# Tuning a minibinder against the toxin CcdB

The target, CcdB from Burkholderiales: MARFDIFANPFAAERVHTPFVLDVQNDHLGPLATRIVIPLRAPGSYGRQATGLNPLLDVNGMAVVLDTAALAPVPASLLKQPVCRADTRRDDVLDALDTLFGSY

The starting binder, 82 residues long: SEVIVIIRNAIALLRRMLERTDDEEIKEVLREIIRYLEEILEVVEERGELSEEEARDTLRDVRAGMHYVFRTVARILERRNQ

The two are predicted to dock like this:
Amino acid sequence: MARFDIFANPFAAERVHTPFVLDVQNDHLGPLATRIVIPLRAPGSYGRQATGLNPLLDVNGMAVVLDTAALAPVPASLLKQPVCRADTRRDDVLDALDTLFGSY
Amino acid sequence: SEVIVIIRNAIALLRRMLERTDDEEIKEVLREIIRYLEEILEVVEERGELSEEEARDTLRDVRAGMHYVFRTVARILERRNQ
Repeated sequence: MARFDIFANPFAAERVHTPFVLDVQNDHLGPLATRIVIPLRAPGSYGRQATGLNPLLDVNGMAVVLDTAALAPVPASLLKQPVCRADTRRDDVLDALDTLFGSY
Repeated sequence: SEVIVIIRNAIALLRRMLERTDDEEIKEVLREIIRYLEEILEVVEERGELSEEEARDTLRDVRAGMHYVFRTVARILERRNQ
């Protein structure tokens, strides 16, 4: 498991609105027991997107919204088989986090 | 190092909040994020040295933890007013 891996949402009850989660935990700290993830929302489940904060991503042809402000910790043990990666969008993801935190 | 000080200060803040609340749901959130920040601190202290980019990424992690705990505490308190 690595930063920018995308997983199916491990919580089945949430999957209609939140089909996936994006791992944003940096790798240089080694294997932590907890990973910070950002929910990836089905577009019909998300209201108004803010420029820079909530970019659209693609998960195997499905458009999803990065719900950056809803980031949350999950046990690393729940994140087993990534469905794809967001490596090519790393700058957009990091910019969204910086936007959320009032960037340095 | 400046990163270590920031992490230690964040942990100290959350520990003070933990001591002052009697809400078990809030306590559990605080404990969860204290544990997370302590794990980060241990790695950073063991390293001794971080590049500028690694320090920036580490601070993003710390801010994510702090953002989550404050958002969750706010949600719990809002629920209590309903």

The binder meets CcdB with its second and third helices. They cover a target loop running from Q25 to L32, strand residues including T34, I36 and P73, and a helical patch around L100 and F101. All structures and effects here are model predictions, untested by experiment.

Each mutant is built on the best design so far, the current lead, and compared with it. Mutations always refer to the binder.

## 1. S1→N/Y36→F/V43→I/R63→G

Binder Y36 hydrogen-bonds to target Q25, while V43 rests on target L29 and R63 on target F101. S1 has no lasting contact.

Judged against the starting design, this mutant has much weaker predicted binding and no reliable docked structure. Removing the tyrosine hydroxyl or putting glycine in a helix could hurt, but the effects cannot be separated.

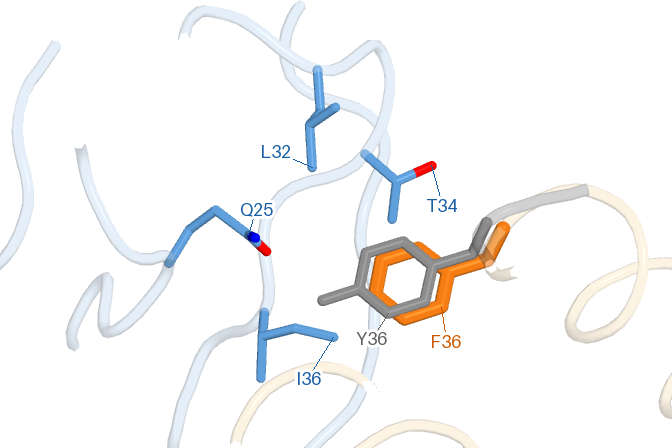
Y36→F near target Q25, T34 and I36, with the old side chain gray, the new one orange and target residues blue. Dashes in these pictures mark polar contacts in a single prediction; a bond that most other predictions lack is treated as absent in the text.

## 2. E39→I/T58→I/R60→H/Y68→I

Binder E39 hydrogen-bonds to the target's A33 backbone and T58 to target H28. R60 forms a salt bridge with target D98, and Y68 lies against target A72 and P73.

Predicted affinity falls sharply, and the model cannot place the binder with confidence. Giving up several polar interactions together is a plausible cause.

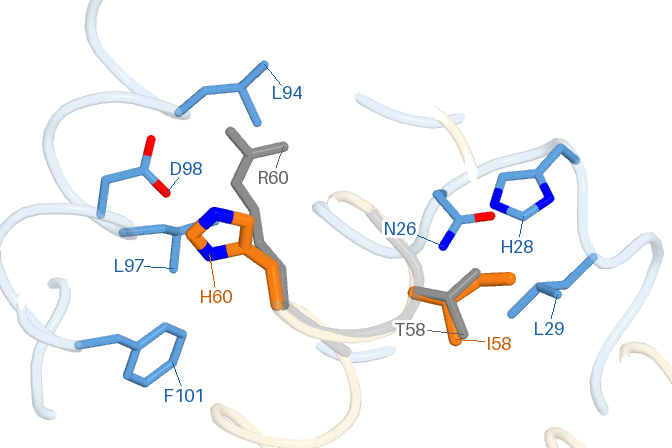
R60→H and T58→I, overlaid on the lead's pose, near target H28, L94 and D98.

## 3. E32→Y

Binder E32, on helix 2, only grazes target P73.

With tyrosine here, binding is predicted to improve, and this becomes the current lead. The ring settles against P73, probably a better partner for proline than a charged carboxylate. Elsewhere, binder E53 gains a salt bridge with target R90, while Y36 loses its bond to target Q25.

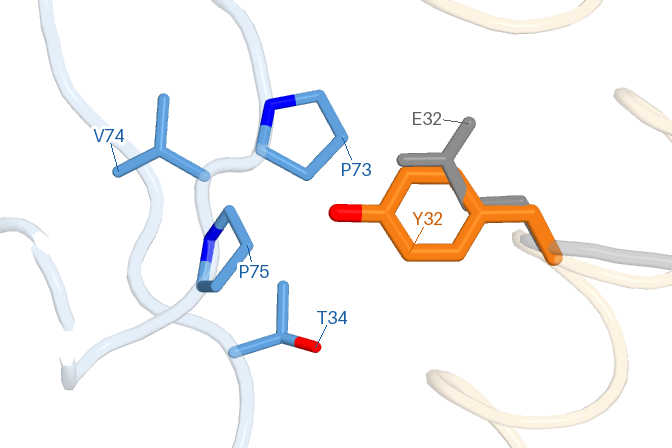
E32→Y beside target T34, P73, V74 and P75.

## 4. Y32→D/H67→S

Binder Y32 covers target P73. H67 hydrogen-bonds to the target's A69 backbone and touches target L71, L100 and F101.

The pair seems to diminish predicted affinity greatly, leaving no dependable pose. Both swaps put small polar groups where rings met nonpolar surface, so either could be responsible.

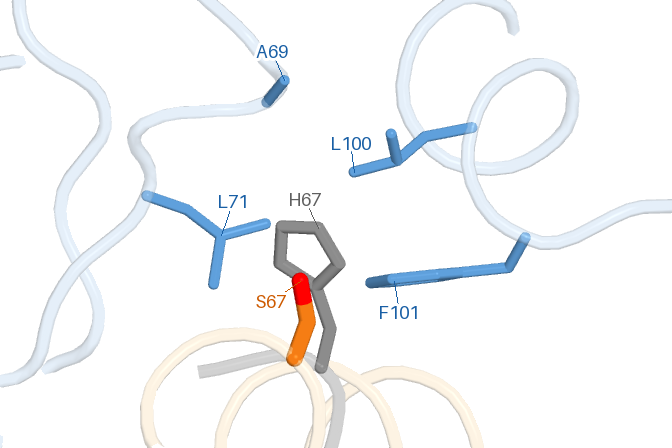
H67→S among target A69, L71, L100 and F101.

## 5. E54→P/G65→L

On helix 3, binder E54 touches target H28 and hydrogen-bonds to it through its backbone. G65 makes no consistent contact.

The model suggests these mutations help binding, and both carry forward. L65 reaches target I36 and P73, apparently filling space that glycine left empty, and leucine also suits a helix better. P54 stays against H28 without the hydrogen bond. Binder Y36 regains its bond to target Q25, while T58 loses its bond to H28.

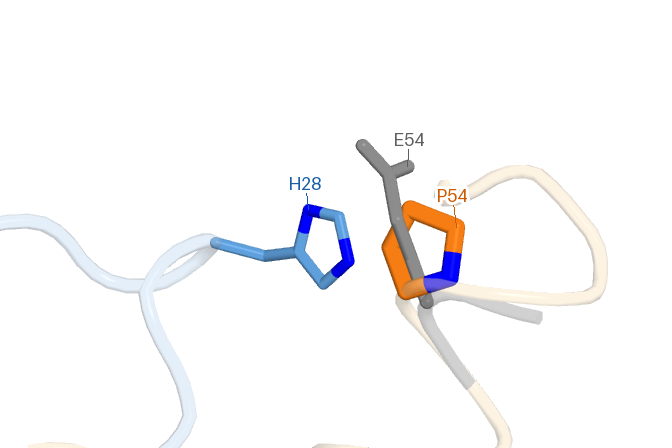
E54→P next to target H28.

## 6. I33→V/V43→I/R63→M/Y68→M

Binder I33 brushes target P73, and V43 touches target L29. R63 meets target F101 and S103, while Y68 covers target A72 and P73.

Relative to the current lead, computed binding is far weaker, with no trustworthy pose. Methionine offers neither arginine's hydrogen bond to S103 nor tyrosine's flat face, though neither loss is tested alone.

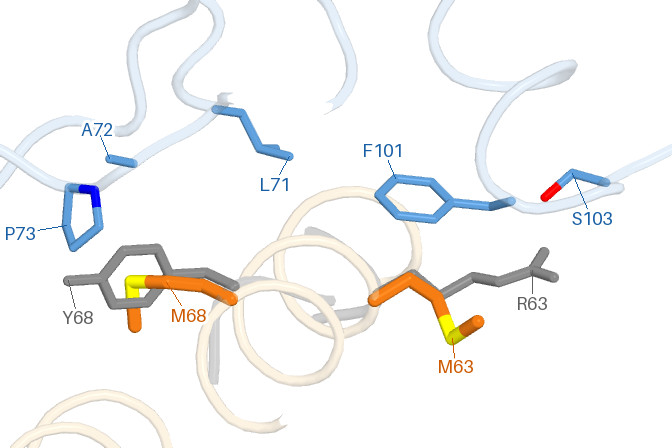
Y68→M and R63→M near target L71, A72, P73, F101 and S103.

## 7. V5→N/Y36→I/E42→R/H67→F

Binder Y36 hydrogen-bonds to target Q25 and the T34 backbone. H67 sits among target L71, L100 and F101, bonded to the A69 backbone. V5 and E42 have no stable target contacts.

Predicted affinity rises sharply, and all four mutations join the lead. F67 lies against target A69, L71, L100 and F101, and binder I36 against target T34 and P73. N5 and R42 make no lasting contact. Nonpolar packing probably outweighs the lost hydrogen bonds, but no single mutation can claim the gain.

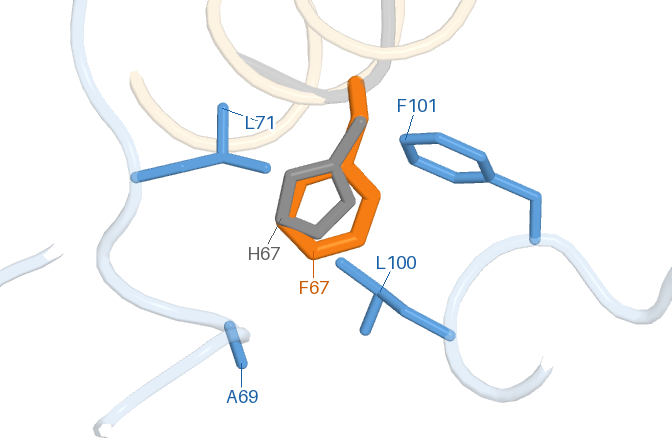
H67→F with target A69, L71, L100 and F101.

## 8. D57→R/R63→L

Binder D57 forms a salt bridge with target R3, hydrogen-bonds to target H28 and touches target N26. R63 contacts target F101 and S103.

With both mutations introduced, binding is expected to weaken greatly, and no convincing pose emerges. Arginine at 57 would face R3 with a like charge, a likely penalty, though R63→L may contribute.

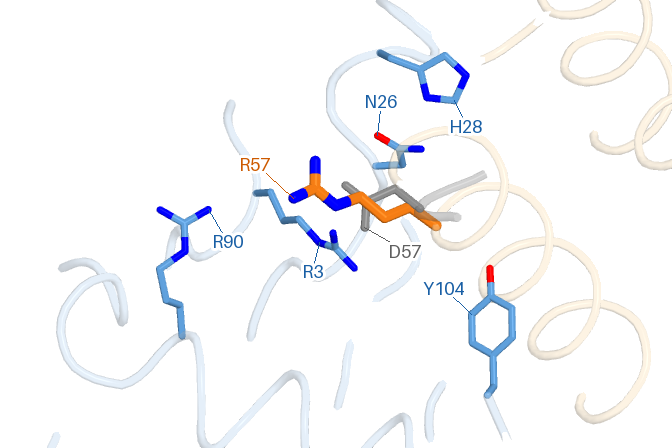
D57→R near target R3, N26 and H28.

## 9. D57→S/L65→F

Binder D57 engages target R3 and H28, while L65 sits against target I36 and P73.

This pair appears to reduce predicted affinity severely. S57 keeps only its contact with target N26, so the salt bridge is gone. F65 touches the same residues as leucine, but binder I36, E39 and Y68 each lose an interaction, perhaps because the larger ring shifts the fit.

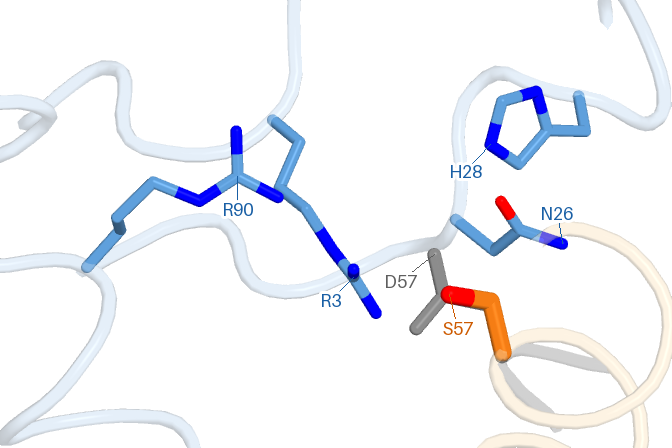
D57→S with target R3, N26, H28 and R90.

## 10. Y32→N/I36→H/P54→D/D61→Y

Binder Y32 and I36 both cover target T34 and P73. P54 touches target H28, and D61 hydrogen-bonds to target Q25 and N26.

The prediction is that this combination hurts binding badly. N32 loses contact, and H36 keeps only T34. D54 gains a backbone bond to H28. Y61 gives up N26 but bonds to target Q25 and T34 and reaches target L29 and L32. Those new contacts apparently cannot offset the losses around P73 and N26.

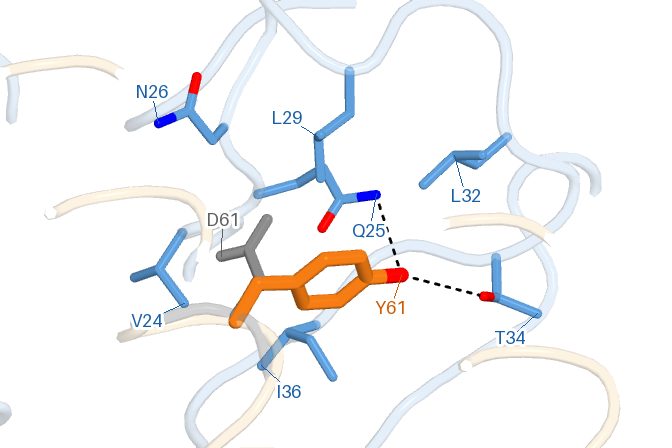
D61→Y among target Q25, N26, L29, L32, T34 and I36.

## 11. E39→R/I40→L/R47→Y/D57→V

Binder E39 and R47 hydrogen-bond to the target backbone at A33 and H28, respectively. I40 touches target L29, and D57 pairs with target R3.

Against the current lead, modelled binding is much poorer and the pose is uncertain. Replacing several polar anchors along one edge of the site may explain it.

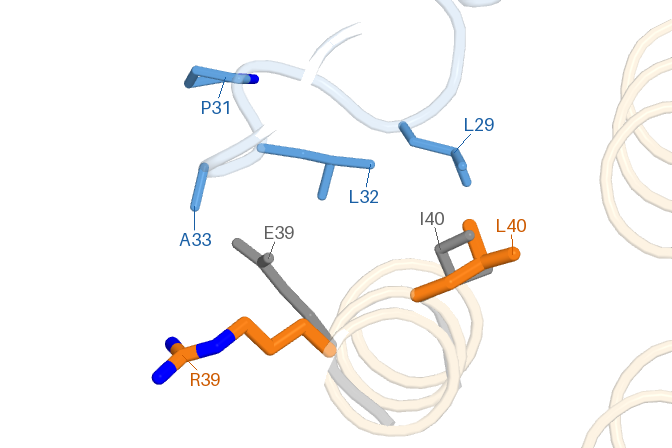
E39→R and I40→L, overlaid on the lead's pose, near target L29, L32 and A33.

## 12. I40→F/V43→A/R63→K/R80→K

Binder I40 and V43 share target L29. R63 touches target F101 and hydrogen-bonds to target S103, while R80 has no regular partner.

Predicted affinity improves, making this the current lead. F40 spreads across target Q25, L29 and L32. A43 still touches L29, binder V44 joins it, and R47 adds a bond to that residue's backbone. K63 keeps F101 but not S103, and K80 stays free. The smaller alanine may make room for the ring, though the two are not tested separately.

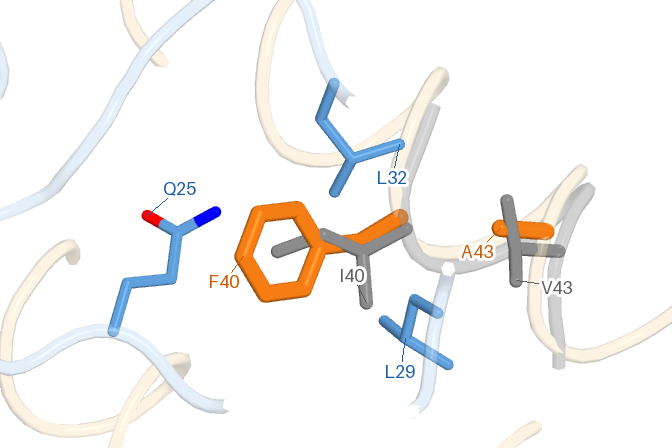
I40→F and V43→A against target Q25, L29 and L32.

## 13. Y32→W

Binder Y32 lies across target T34 and P73.

If tryptophan replaces it, binding is predicted to stay about the same, so tyrosine remains. W32 keeps P73 but not T34, suggesting that a ring against the proline matters more than which ring it is.

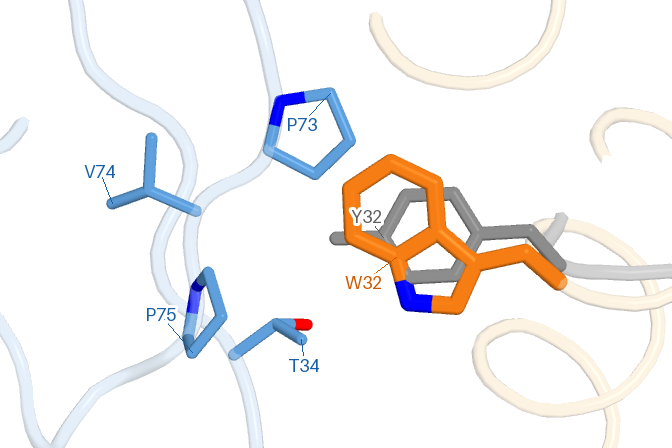
Y32→W beside target T34, P73, V74 and P75.

## 14. R16→E/I33→T/R47→K/P54→E

Binder R47 hydrogen-bonds to the backbone of target H28 and L29, and P54 touches H28. I33 skims target P73, while R16 has no lasting contact.

These mutations seem to leave predicted affinity intact, and the lead is unchanged. K47 keeps the H28 bond, E54 still touches H28, and neither E16 nor T33 engages the target. Proline at 54 looks dispensable, hinting that L65 mattered more in mutant 5.

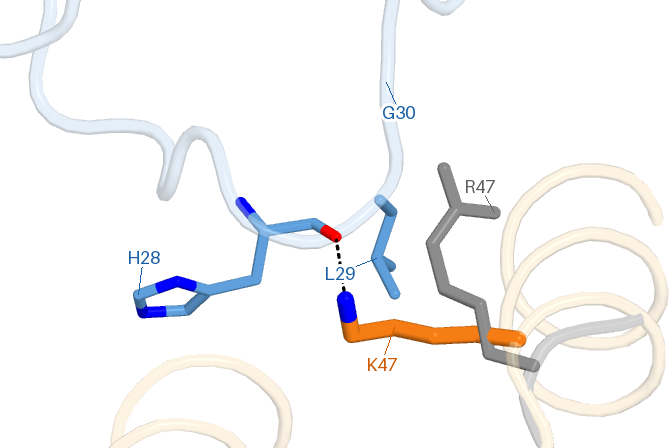
R47→K near target H28, L29 and G30.

## 15. Y32→L/E39→A/A43→I/D57→R

Binder Y32 covers target P73, E39 bonds to the target's A33 backbone, A43 touches target L29, and D57 pairs with target R3.

The model suggests serious harm to binding and finds no credible pose. Charge repulsion at R3 is again a suspect, alongside the lost ring, the lost backbone bond and possible crowding at 43.

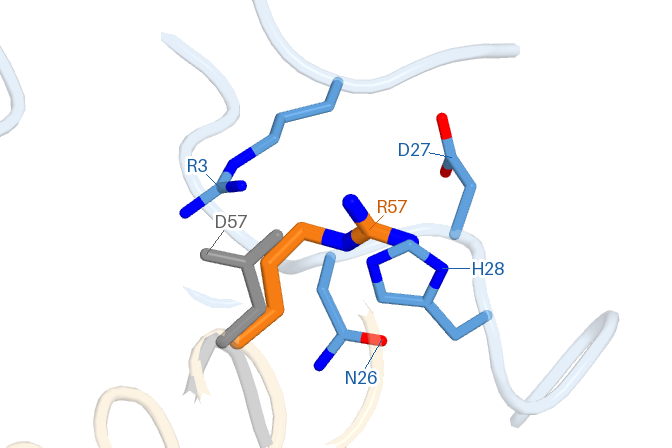
D57→R, overlaid on the lead's pose, near target R3, N26, D27 and H28.

## 16. E39→L/P54→N

Binder E39 lies against target L32 and A33, hydrogen-bonding to the latter's backbone. P54 touches target H28.

Compared with the current lead, predicted binding is weaker. L39 loses the hydrogen bond and hardly reaches L32, while N54 adds a backbone bond to H28. Since position 54 tolerated a change in mutant 14, losing E39 is the likelier cause.

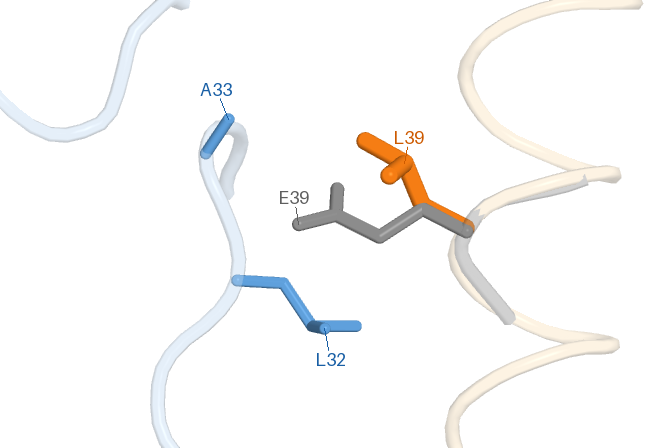
E39→L next to target L32 and A33.

## 17. A43→V/L65→G

Both mutations restore starting residues. Binder A43 touches target L29, and L65 contacts target I36 and P73.

Predicted affinity drops steeply. G65 loses leucine's contacts. V43 still touches L29, but binder V44 and R47 lose interactions with it, and F40 leaves target Q25. A gap at 65 and crowding at 43 could both contribute, despite new hydrogen bonds from binder T58 and D61.

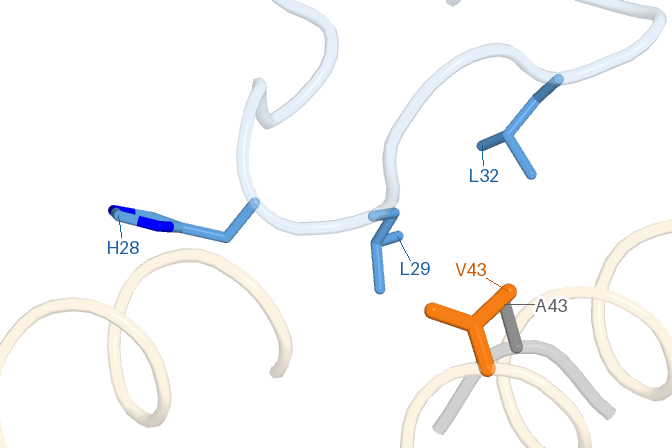
A43→V near target H28, L29 and L32.

## What CcdB wants from a binder

The best design is mutant 12, which also carries the mutations from mutants 3, 5 and 7. It has a confidently modelled interface and is predicted to bind far better than the starting design.

Its sequence: SEVINIIRNAIALLRRMLERTDDEEIKEVLRYIIRILEEFLRAVEERGELSEEPARDTLRDVKALMFYVFRTVARILERKNQ

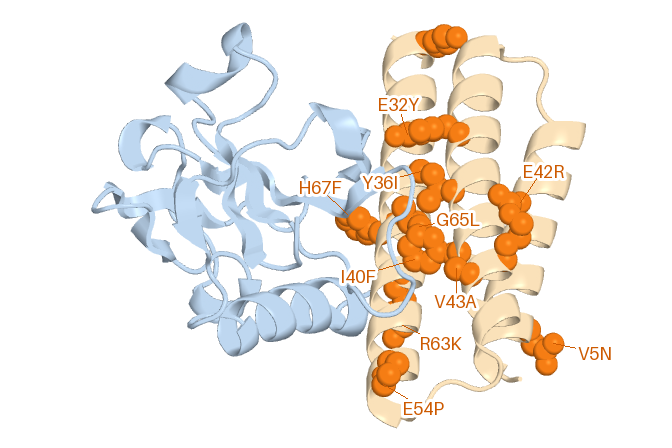
The final complex, with the target pale blue, the binder pale orange and side chains that differ from the start as orange spheres.

The predictions favor nonpolar cover over target T34, I36 and P73: an aromatic ring at binder position 32, isoleucine at 36 and leucine at 65, with Y68 alongside. They also favor phenylalanine at 67, facing target L71, L100 and F101, and phenylalanine at 40 with a small residue at 43, over target L29. Only position 32 is tested alone, so the rest are inferences from combinations.

Around that core, the favored designs keep their polar anchors. Binder D57 pairs with target R3 and R60 with target D98, while D61 bonds to target N26. E39 and a basic residue at 47 hold the target's loop backbone. Position 54 looks more forgiving.

The predictions argue against replacing the acids at 39 and 57, putting small polar residues at 32, leaving glycine at 65 or adding bulk at 43. Every mutant lacking arginine or lysine at 63, beside target F101, also fares poorly, though always with other mutations present.